# Reading a nanobody's interface with a bacterial endonuclease

The starting design is a 124-residue nanobody modelled against a bacterial endonuclease. Nothing here has been made or assayed, so every structure and binding effect is a prediction.

Target sequence: MKQPCVYIMSNRRDGALYVGVTSNLVQRVWQHRSGEASGFTRRYGLHRLVWFESCEEMTSAIEREKQLKAGPRRRKVALIEQTNPEWRDLFDDIVG

Starting nanobody: QVQLQESGGGLVQPGGSLRLSCAASGRTGGLNTAGWFRQAPGKGREFVASILWVGGRTDYTDSVKGRFTISRDNAKNTMYLQMNNLKPEDTATYYCARSRSLSLTRSPSDYDHWGQGTQVTVSS

The predicted pose of the binder on its target:
């Protein structure tokens, strides 16, 4: 079953940020962690899932992704720190 | 903004089954964790089960493992609790709840939105 969401990858606390959108977060983060998803995340080692947000529909997720990409880094950092202040890798939390 | 409504409660004999539903209306984006709690008369709210909306990871209190199954249907914006092999000890008001937490949590204080509850009574 597909679940639209927006997510943020990073490499460390207060590290570089990659914003993405997907309908299958577990598979997509696994691809990032294995280096198969994006040249940017592979080049900078952005293998830590630090934030995500479920969305009702893919169109909502895409719009949310655009908002985050257009906004300042500080807004993304605030979102992360509201729910994940230690910038933990959340991947183990989303896999069964 | 977000309203949660439980349904599916009722009176059932020991060993019976019930399926609870929790339908959400309003804006549910960002409500990443969902859970079921229950409260018997004279007791506090007890964690029953939780599910992460993305990925589907689940958690259960020990007394319901193997008997209860939490699930969700994103298209219907609805969470379910399938309760099998019900026991008198399961008698309670069942509440659904949603949270912005990015991980599963058993703490009622971590949940931001609550339904009004549905009664489950297990009696011979």
């Amino acid at each position: 079953m597909k679940q639209p969401c927006v997510y943020i990858m990073s490499n460390r606390r207060d590290g570089a940020l990659y914003v993405g959108v997907t309908s299958n977060l577990v598979q997509r983060v696994w691809q990032h962690r294995s280096g198969e998803a994006s040249g940017f995340t592979r080049r900078y080692g952005l293998h830590r899932l630090v934030w995500f947000e479920s969305c009702e529909e893919m169109t909502s997720a895409i719009e949310r992704e655009k908002q985050l990409k257009a906004g300042p880094r500080r807004r993304k950092v605030a979102l992360i720190e509201q729910t994940n202040p230690e910038w933990r890798d959340l991947f183990d939390d989303i896999v069964g | 903004q977000v309203q949660l409504q439980e349904s599916g409660g009722g009176l059932v004999q020991p060993g019976g089954s019930l399926r609870l539903s929790c339908a959400a209306s309003g804006r549910t984006g960002g409500l990443n964790t969902a859970g079921w709690f229950r409260q018997a008369p004279g007791k506090g709210r007890e964690f029953v089960a939780s599910i992460l909306w993305v990925g589907g990871r689940t958690d259960y209190t020990d007394s319901v493992k193997g008997r209860f199954t939490i699930s969700r249907d994103n298209a219907k914006n609805t969470m379910y609790l399938q309760m099998n092999n019900l026991k008198p000890e399961d008698t309670a008001t069942y509440y659904c709840a949603r949270s912005r937490s990015l991980s599963l949590t058993r703490s009622p204080s971590d949940y931001d939105h609550w339904g009004q509850g549905t009664q489950v009574t297990v009696s011979s």

Residues are numbered sequentially along each chain, without an antibody numbering scheme.

The nanobody's CDR1 lies along a target strand and the loop after it. Its Thr28 hydrogen-bonds to target Glu56, Gly30 pairs backbone to backbone with target Ser54, and Asn32 also bonds to that serine. The binder's Leu52 and Val54 (CDR2) and Leu102 (CDR3) gather around target Phe52. Binder Trp53 and framework Asn74 meet Gln3 near the target's N-terminus, while binder Arg57 reaches its C-terminal end.

Each round modifies the working design, the best so far, and is judged against it.

## Round 1: R57S

Problem: Can a short serine replace the binder's Arg57 in CDR2?

Solution: R57S brings a large predicted loss. The arginine hydrogen-bonds to the backbone of target Asp92 and lies against Asp93 and Gly96. With serine, the nanobody can no longer be placed confidently. Serine probably lacks the reach, and the positive charge, to engage this acidic stretch.

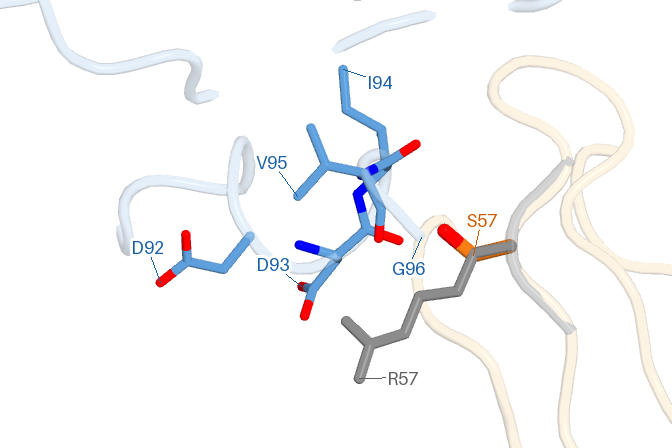
R57S laid onto the earlier design's pose by target Asp92 to Gly96, with the old side chain gray, the new one orange and target residues blue. Only one of the repeated predictions is pictured each time, with dashes for its possible hydrogen bonds; the text counts only contacts that most of the models share.

## Round 2: S103N

Problem: What happens when the binder's Ser103 in CDR3 becomes asparagine?

Solution: S103N is predicted to destabilize the complex severely. Serine only grazes target Arg88 and Asp93, and the variant has no reliable pose. Such faint contacts do not explain so large an effect.

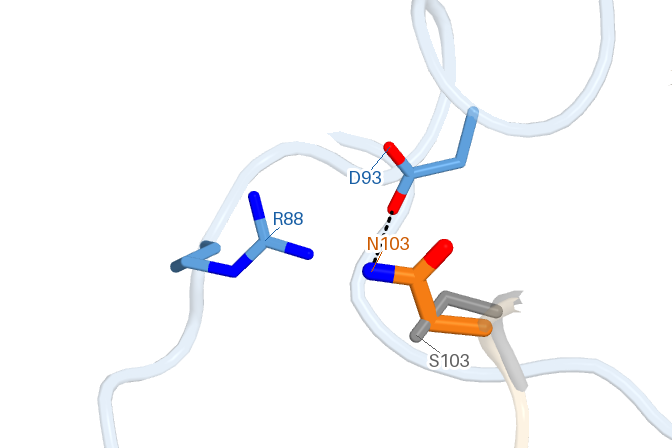
S103N near target Arg88 and Asp93.

## Round 3: N32F

Problem: The binder's Asn32 rests on target Phe52, so how does a phenylalanine fare there?

Solution: The predicted loss from N32F is large. Asparagine's amide bonds to both the backbone and the side chain of target Ser54. A phenyl ring can do neither, which may be why the variant has no dependable binding position.

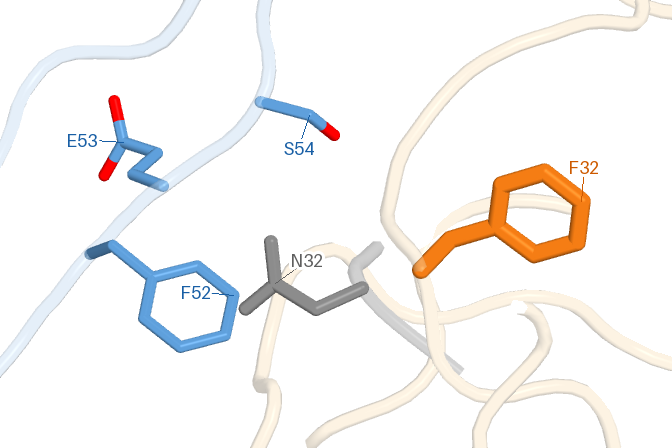
N32F beside target Phe52, Glu53 and Ser54.

## Round 4: W53L

Problem: What does exchanging the binder's Trp53 in CDR2 for leucine do?

Solution: W53L gives a predicted gain. Tryptophan's hydrogen bond to target Gln3 disappears, and leucine hardly meets that residue. However, the binder's Asn74 now bonds to Gln3 and to the backbone of target Lys2. Removing the bulky ring may let the framework settle against the target's N-terminus. The working design now carries Leu53.

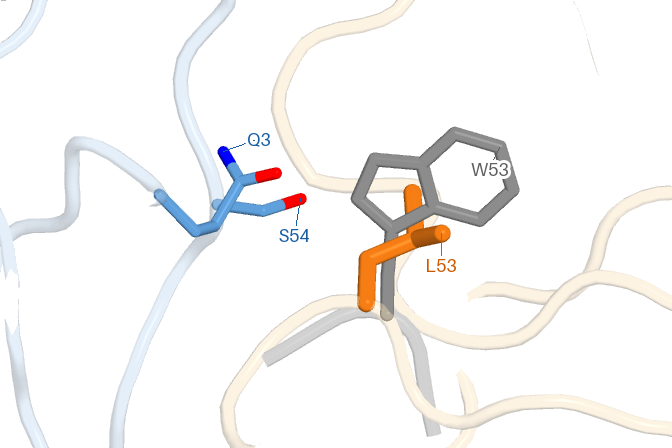
W53L with target Gln3 and Ser54.

## Round 5: R57S with Leu53

Problem: How does R57S behave now that the binder has Leu53?

Solution: Again there is a large predicted loss. In this design, Arg57 bonds to the backbones of target Asp92 and Asp93 and touches Gly96, whereas serine leaves the pose uncertain. The same result in two backgrounds suggests that the arginine anchors this side of the interface.

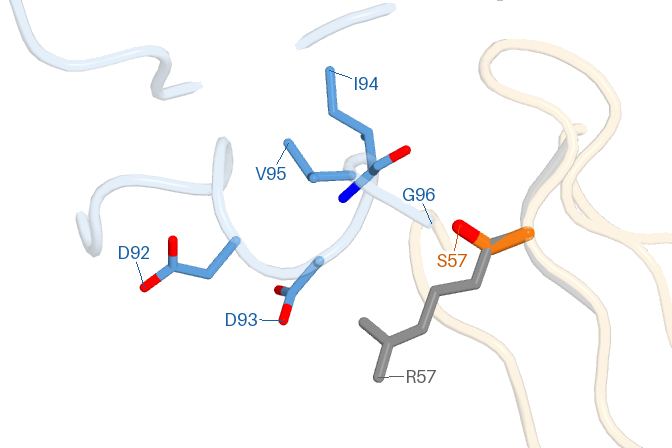
R57S laid onto the earlier design's pose, alongside target Asp92 to Gly96.

## Round 6: G30L

Problem: What follows from giving the binder's Gly30 in CDR1 a leucine side chain?

Solution: G30L is predicted to destabilize the complex strongly. Leucine settles against target Trp51 and Glu53, but the backbone bond to target Ser54 passes to binder Gly29. The binder's Thr28 loses both bonds to target Glu56, and Asn32 loses its bond to the Ser54 backbone. The loop seems to slip out of alignment, a cost that a new bond from binder Ser103 to target Asp93 does not cover.

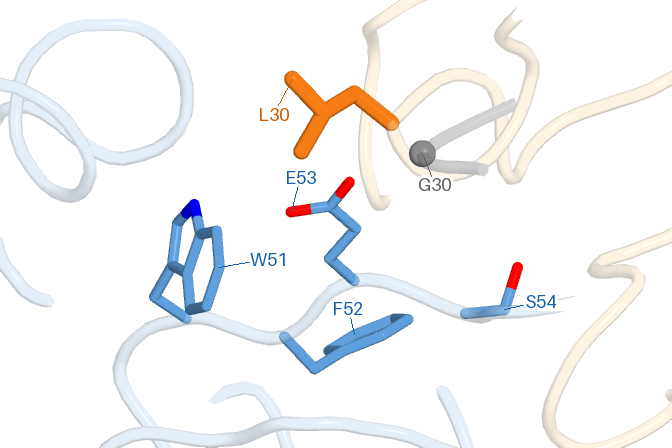
G30L against target Trp51, Phe52, Glu53 and Ser54.

## Round 7: G55W

Problem: How does tryptophan do in place of the binder's Gly55 in CDR2?

Solution: The result of G55W is a predicted loss. Glycine only skims target Val26 and Ile94, while tryptophan packs against both and against Val95. Yet binder Arg57 loses its bond to the target's Asp92 backbone, and binder Ser103 comes away from Asp93. The ring suits these hydrophobic neighbors chemically, but its bulk probably displaces other contacts.

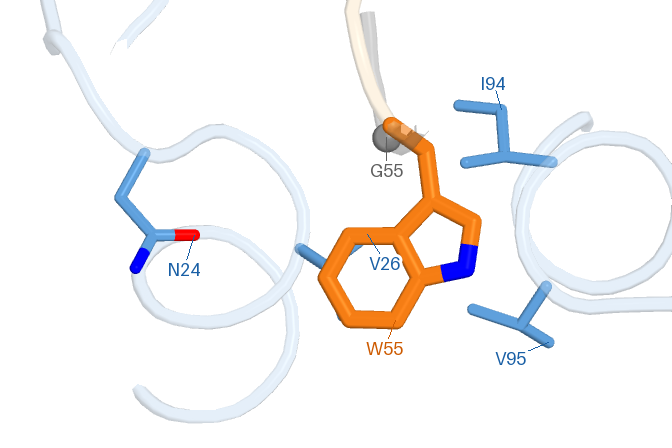
G55W among target Asn24, Val26, Ile94 and Val95.

## Round 8: G29F

Problem: What is the effect of phenylalanine at the binder's Gly29 in CDR1?

Solution: G29F produces a large predicted loss. Glycine makes only glancing contact with target Ser54 and Glu56, yet the variant cannot be positioned with confidence. The contacts give no clear cause, though the loop may need glycine's flexibility.

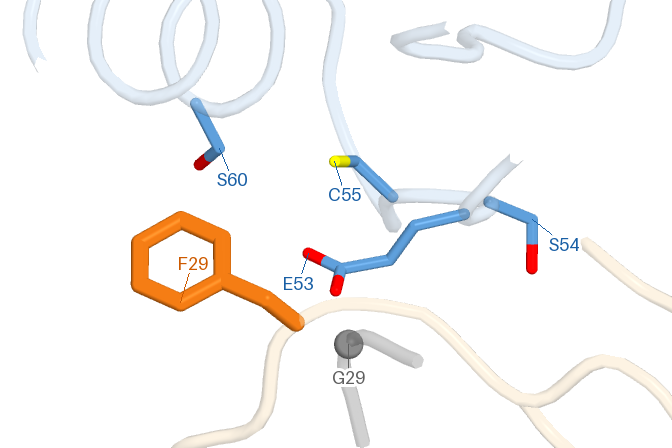
G29F near target Glu53, Ser54, Cys55 and Ser60.

## Round 9: S103G

Problem: What if the binder's Ser103 has its side chain removed?

Solution: Predicted binding is essentially unchanged by S103G. Serine leans on target Asp93, and glycine makes no lasting contact, so that interaction appears dispensable. Together with round 2, this suggests that the position accepts shrinking more readily than growth. The working design keeps serine.

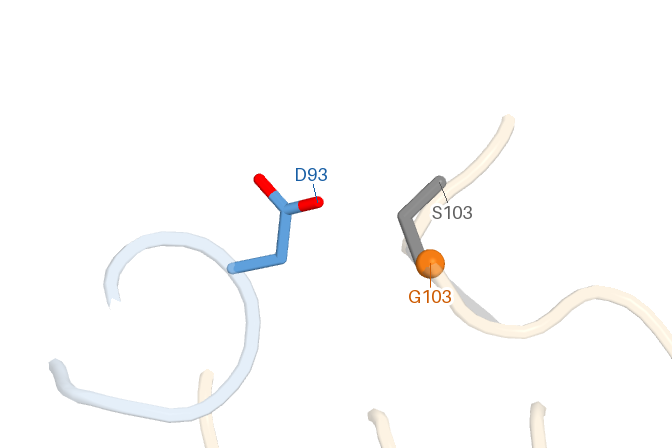
S103G next to target Asp93.

## Round 10: L52P

Problem: Can proline stand in for the binder's Leu52 in CDR2?

Solution: L52P is predicted to destabilize the complex. Leucine packs against target Phe52 and Ile94, and proline holds neither. Binder Arg57, Arg72 and Asn74 also lose bonds to the target's Asp93 backbone, Gln3 and Lys2 backbone, respectively, although binder Ser103 gains bonds to target Arg88 and Asp93. Proline probably both uncovers the hydrophobic patch and distorts CDR2.

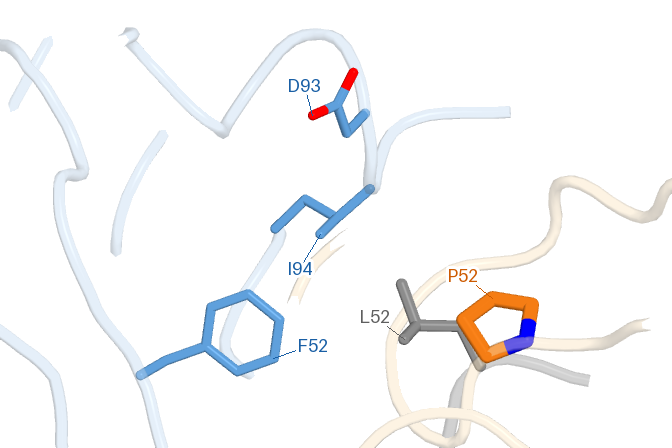
L52P with target Phe52, Asp93 and Ile94.

## Round 11: R27N

Problem: What changes when the binder's Arg27 in CDR1 becomes asparagine?

Solution: R27N makes no appreciable difference to predicted binding. Both residues just brush target Glu56, so the arginine's charge seems to contribute little. Binder Arg57 loses its bond to the target's Asp93 backbone without evident cost. Arg27 stays.

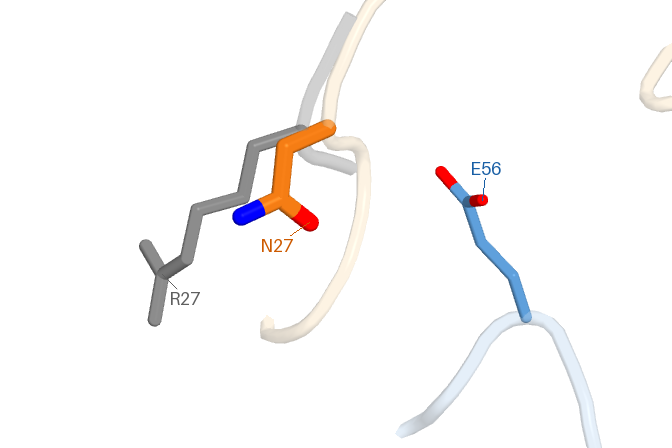
R27N near target Glu56.

## Round 12: N32G

Problem: How does the binder fare with glycine instead of Asn32?

Solution: A large predicted loss follows N32G. Glycine has no side chain to rest on target Phe52 or bond to Ser54, and no trustworthy pose emerges. Since both a larger and a smaller residue fare badly, asparagine's hydrogen bonding is the likely requirement.

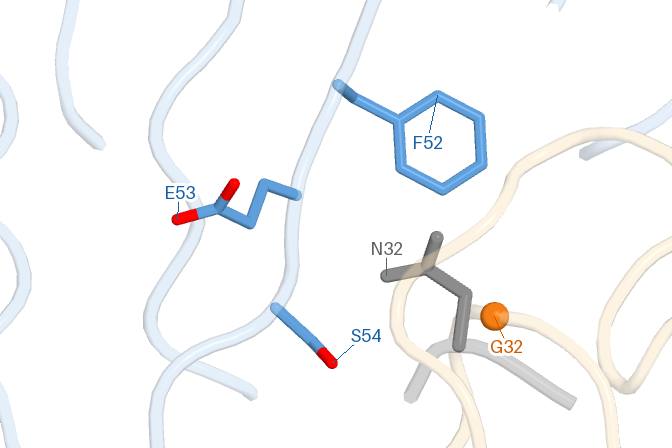
N32G beside target Phe52, Glu53 and Ser54.

## Round 13: L31H

Problem: What does histidine do at the binder's Leu31 in CDR1?

Solution: L31H leads to a predicted loss. Leucine scarcely reaches target Ser54, while histidine bonds to it through its own backbone. Binder Arg57 loses its bond to the target's Asp93 backbone, but that also happened harmlessly in round 11, so the contacts leave this result unexplained.

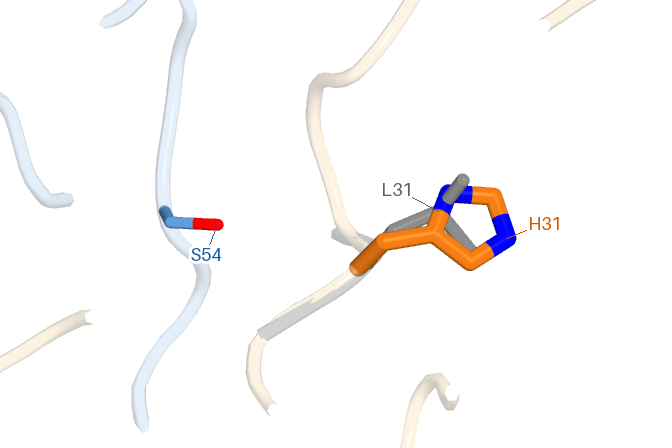
L31H next to target Ser54.

## Round 14: G30P

Problem: How does the binder respond to proline at Gly30?

Solution: G30P is predicted to destabilize the complex, though less than G30L. Proline, which has no backbone NH, loses the pairing with target Ser54 and only grazes Glu53. Binder Gly29 and Ser103 gain bonds to target Ser54 and Asp93, but binder Thr28, Arg57 and Arg72 each lose one, to target Glu56, Asp93 and Gln3. Both substitutions suggest that glycine's small size and flexibility keep CDR1 aligned.

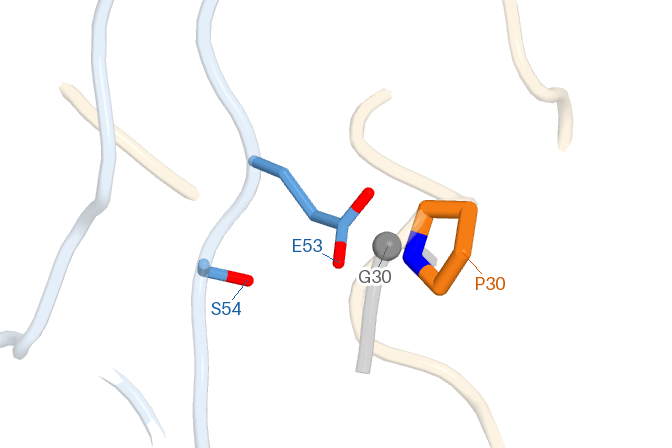
G30P by target Glu53 and Ser54.

## Round 15: G29K and G55S

Problem: What happens when the binder's Gly29 becomes lysine and its Gly55 becomes serine?

Solution: Together, G29K and G55S are predicted to stabilize the complex. Both glycines had only marginal contacts. Lys29 now lies against target Glu53 and Cys55, though close to the like charge of target Arg64. Ser55 packs on target Ile94 and bonds to its backbone, and binder Leu53 now rests on target Gln3. This round alone cannot apportion the credit, and both substitutions enter the working design.

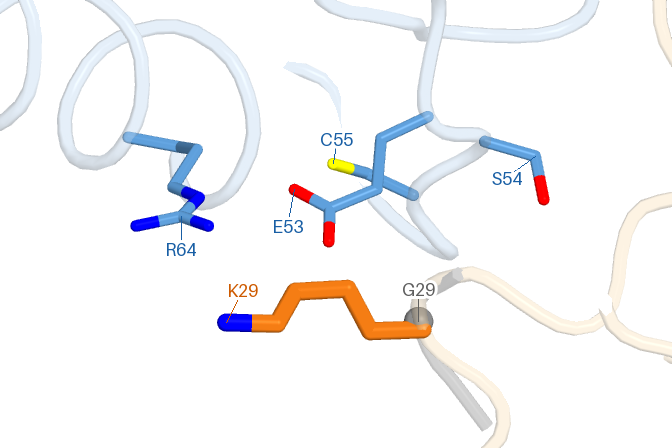
G29K among target Glu53, Ser54, Cys55 and Arg64.

## Round 16: K29G

Problem: What does returning the binder's Lys29 to glycine do, with Ser55 in place?

Solution: K29G yields a predicted gain. Lysine's contacts with target Glu53 and Cys55 go, as does binder Leu53's with Gln3, while binder Leu52 gains packing on target Phe52. Relief from repulsion by target Arg64, or restored loop flexibility, may account for it. The working design takes Gly29 and now differs from that of round 4 only by G55S, so the serine earns the credit for round 15.

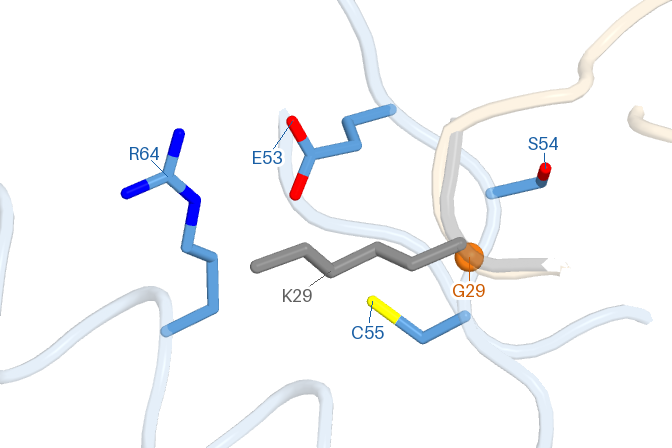
K29G among target Glu53, Ser54, Cys55 and Arg64.

## The resulting design

The best design overall carries W53L and G55S. It shows a large predicted gain over the start, with a confidently modelled interface.

Final nanobody: QVQLQESGGGLVQPGGSLRLSCAASGRTGGLNTAGWFRQAPGKGREFVASILLVSGRTDYTDSVKGRFTISRDNAKNTMYLQMNNLKPEDTATYYCARSRSLSLTRSPSDYDHWGQGTQVTVSS

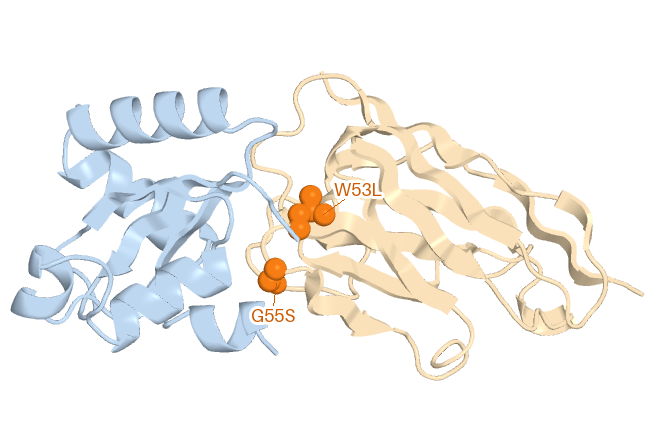
The final complex, with the target pale blue, the binder pale orange and the side chains that differ from the start as orange spheres.

## What this target wants

Along target Ser54 and Glu56, the predictions favor a flexible, hydrogen-bonding CDR1, with glycines at binder positions 29 and 30 and asparagine at 32. Binder Thr28 adds polar contacts, and leucine beats histidine at 31.

Around target Phe52, the models favor hydrophobic packing from binder Leu52, Val54 and Leu102, although only Leu52 was varied. At the target's C-terminal end, they favor the long, positive arginine at binder position 57 and a small hydrogen-bonding serine at 55. Near its N-terminus, they prefer leucine to tryptophan at binder position 53, with framework Arg72 and Asn74 supplying the hydrogen bonds.

Binder positions 27 and 103 tolerate asparagine and glycine, respectively. The predictions argue against bulk at 29, 30 and 55, proline at 30 or 52, asparagine at 103 and a positive charge facing target Arg64. Above all, they disfavor new packing that comes at the expense of the existing hydrogen-bond network.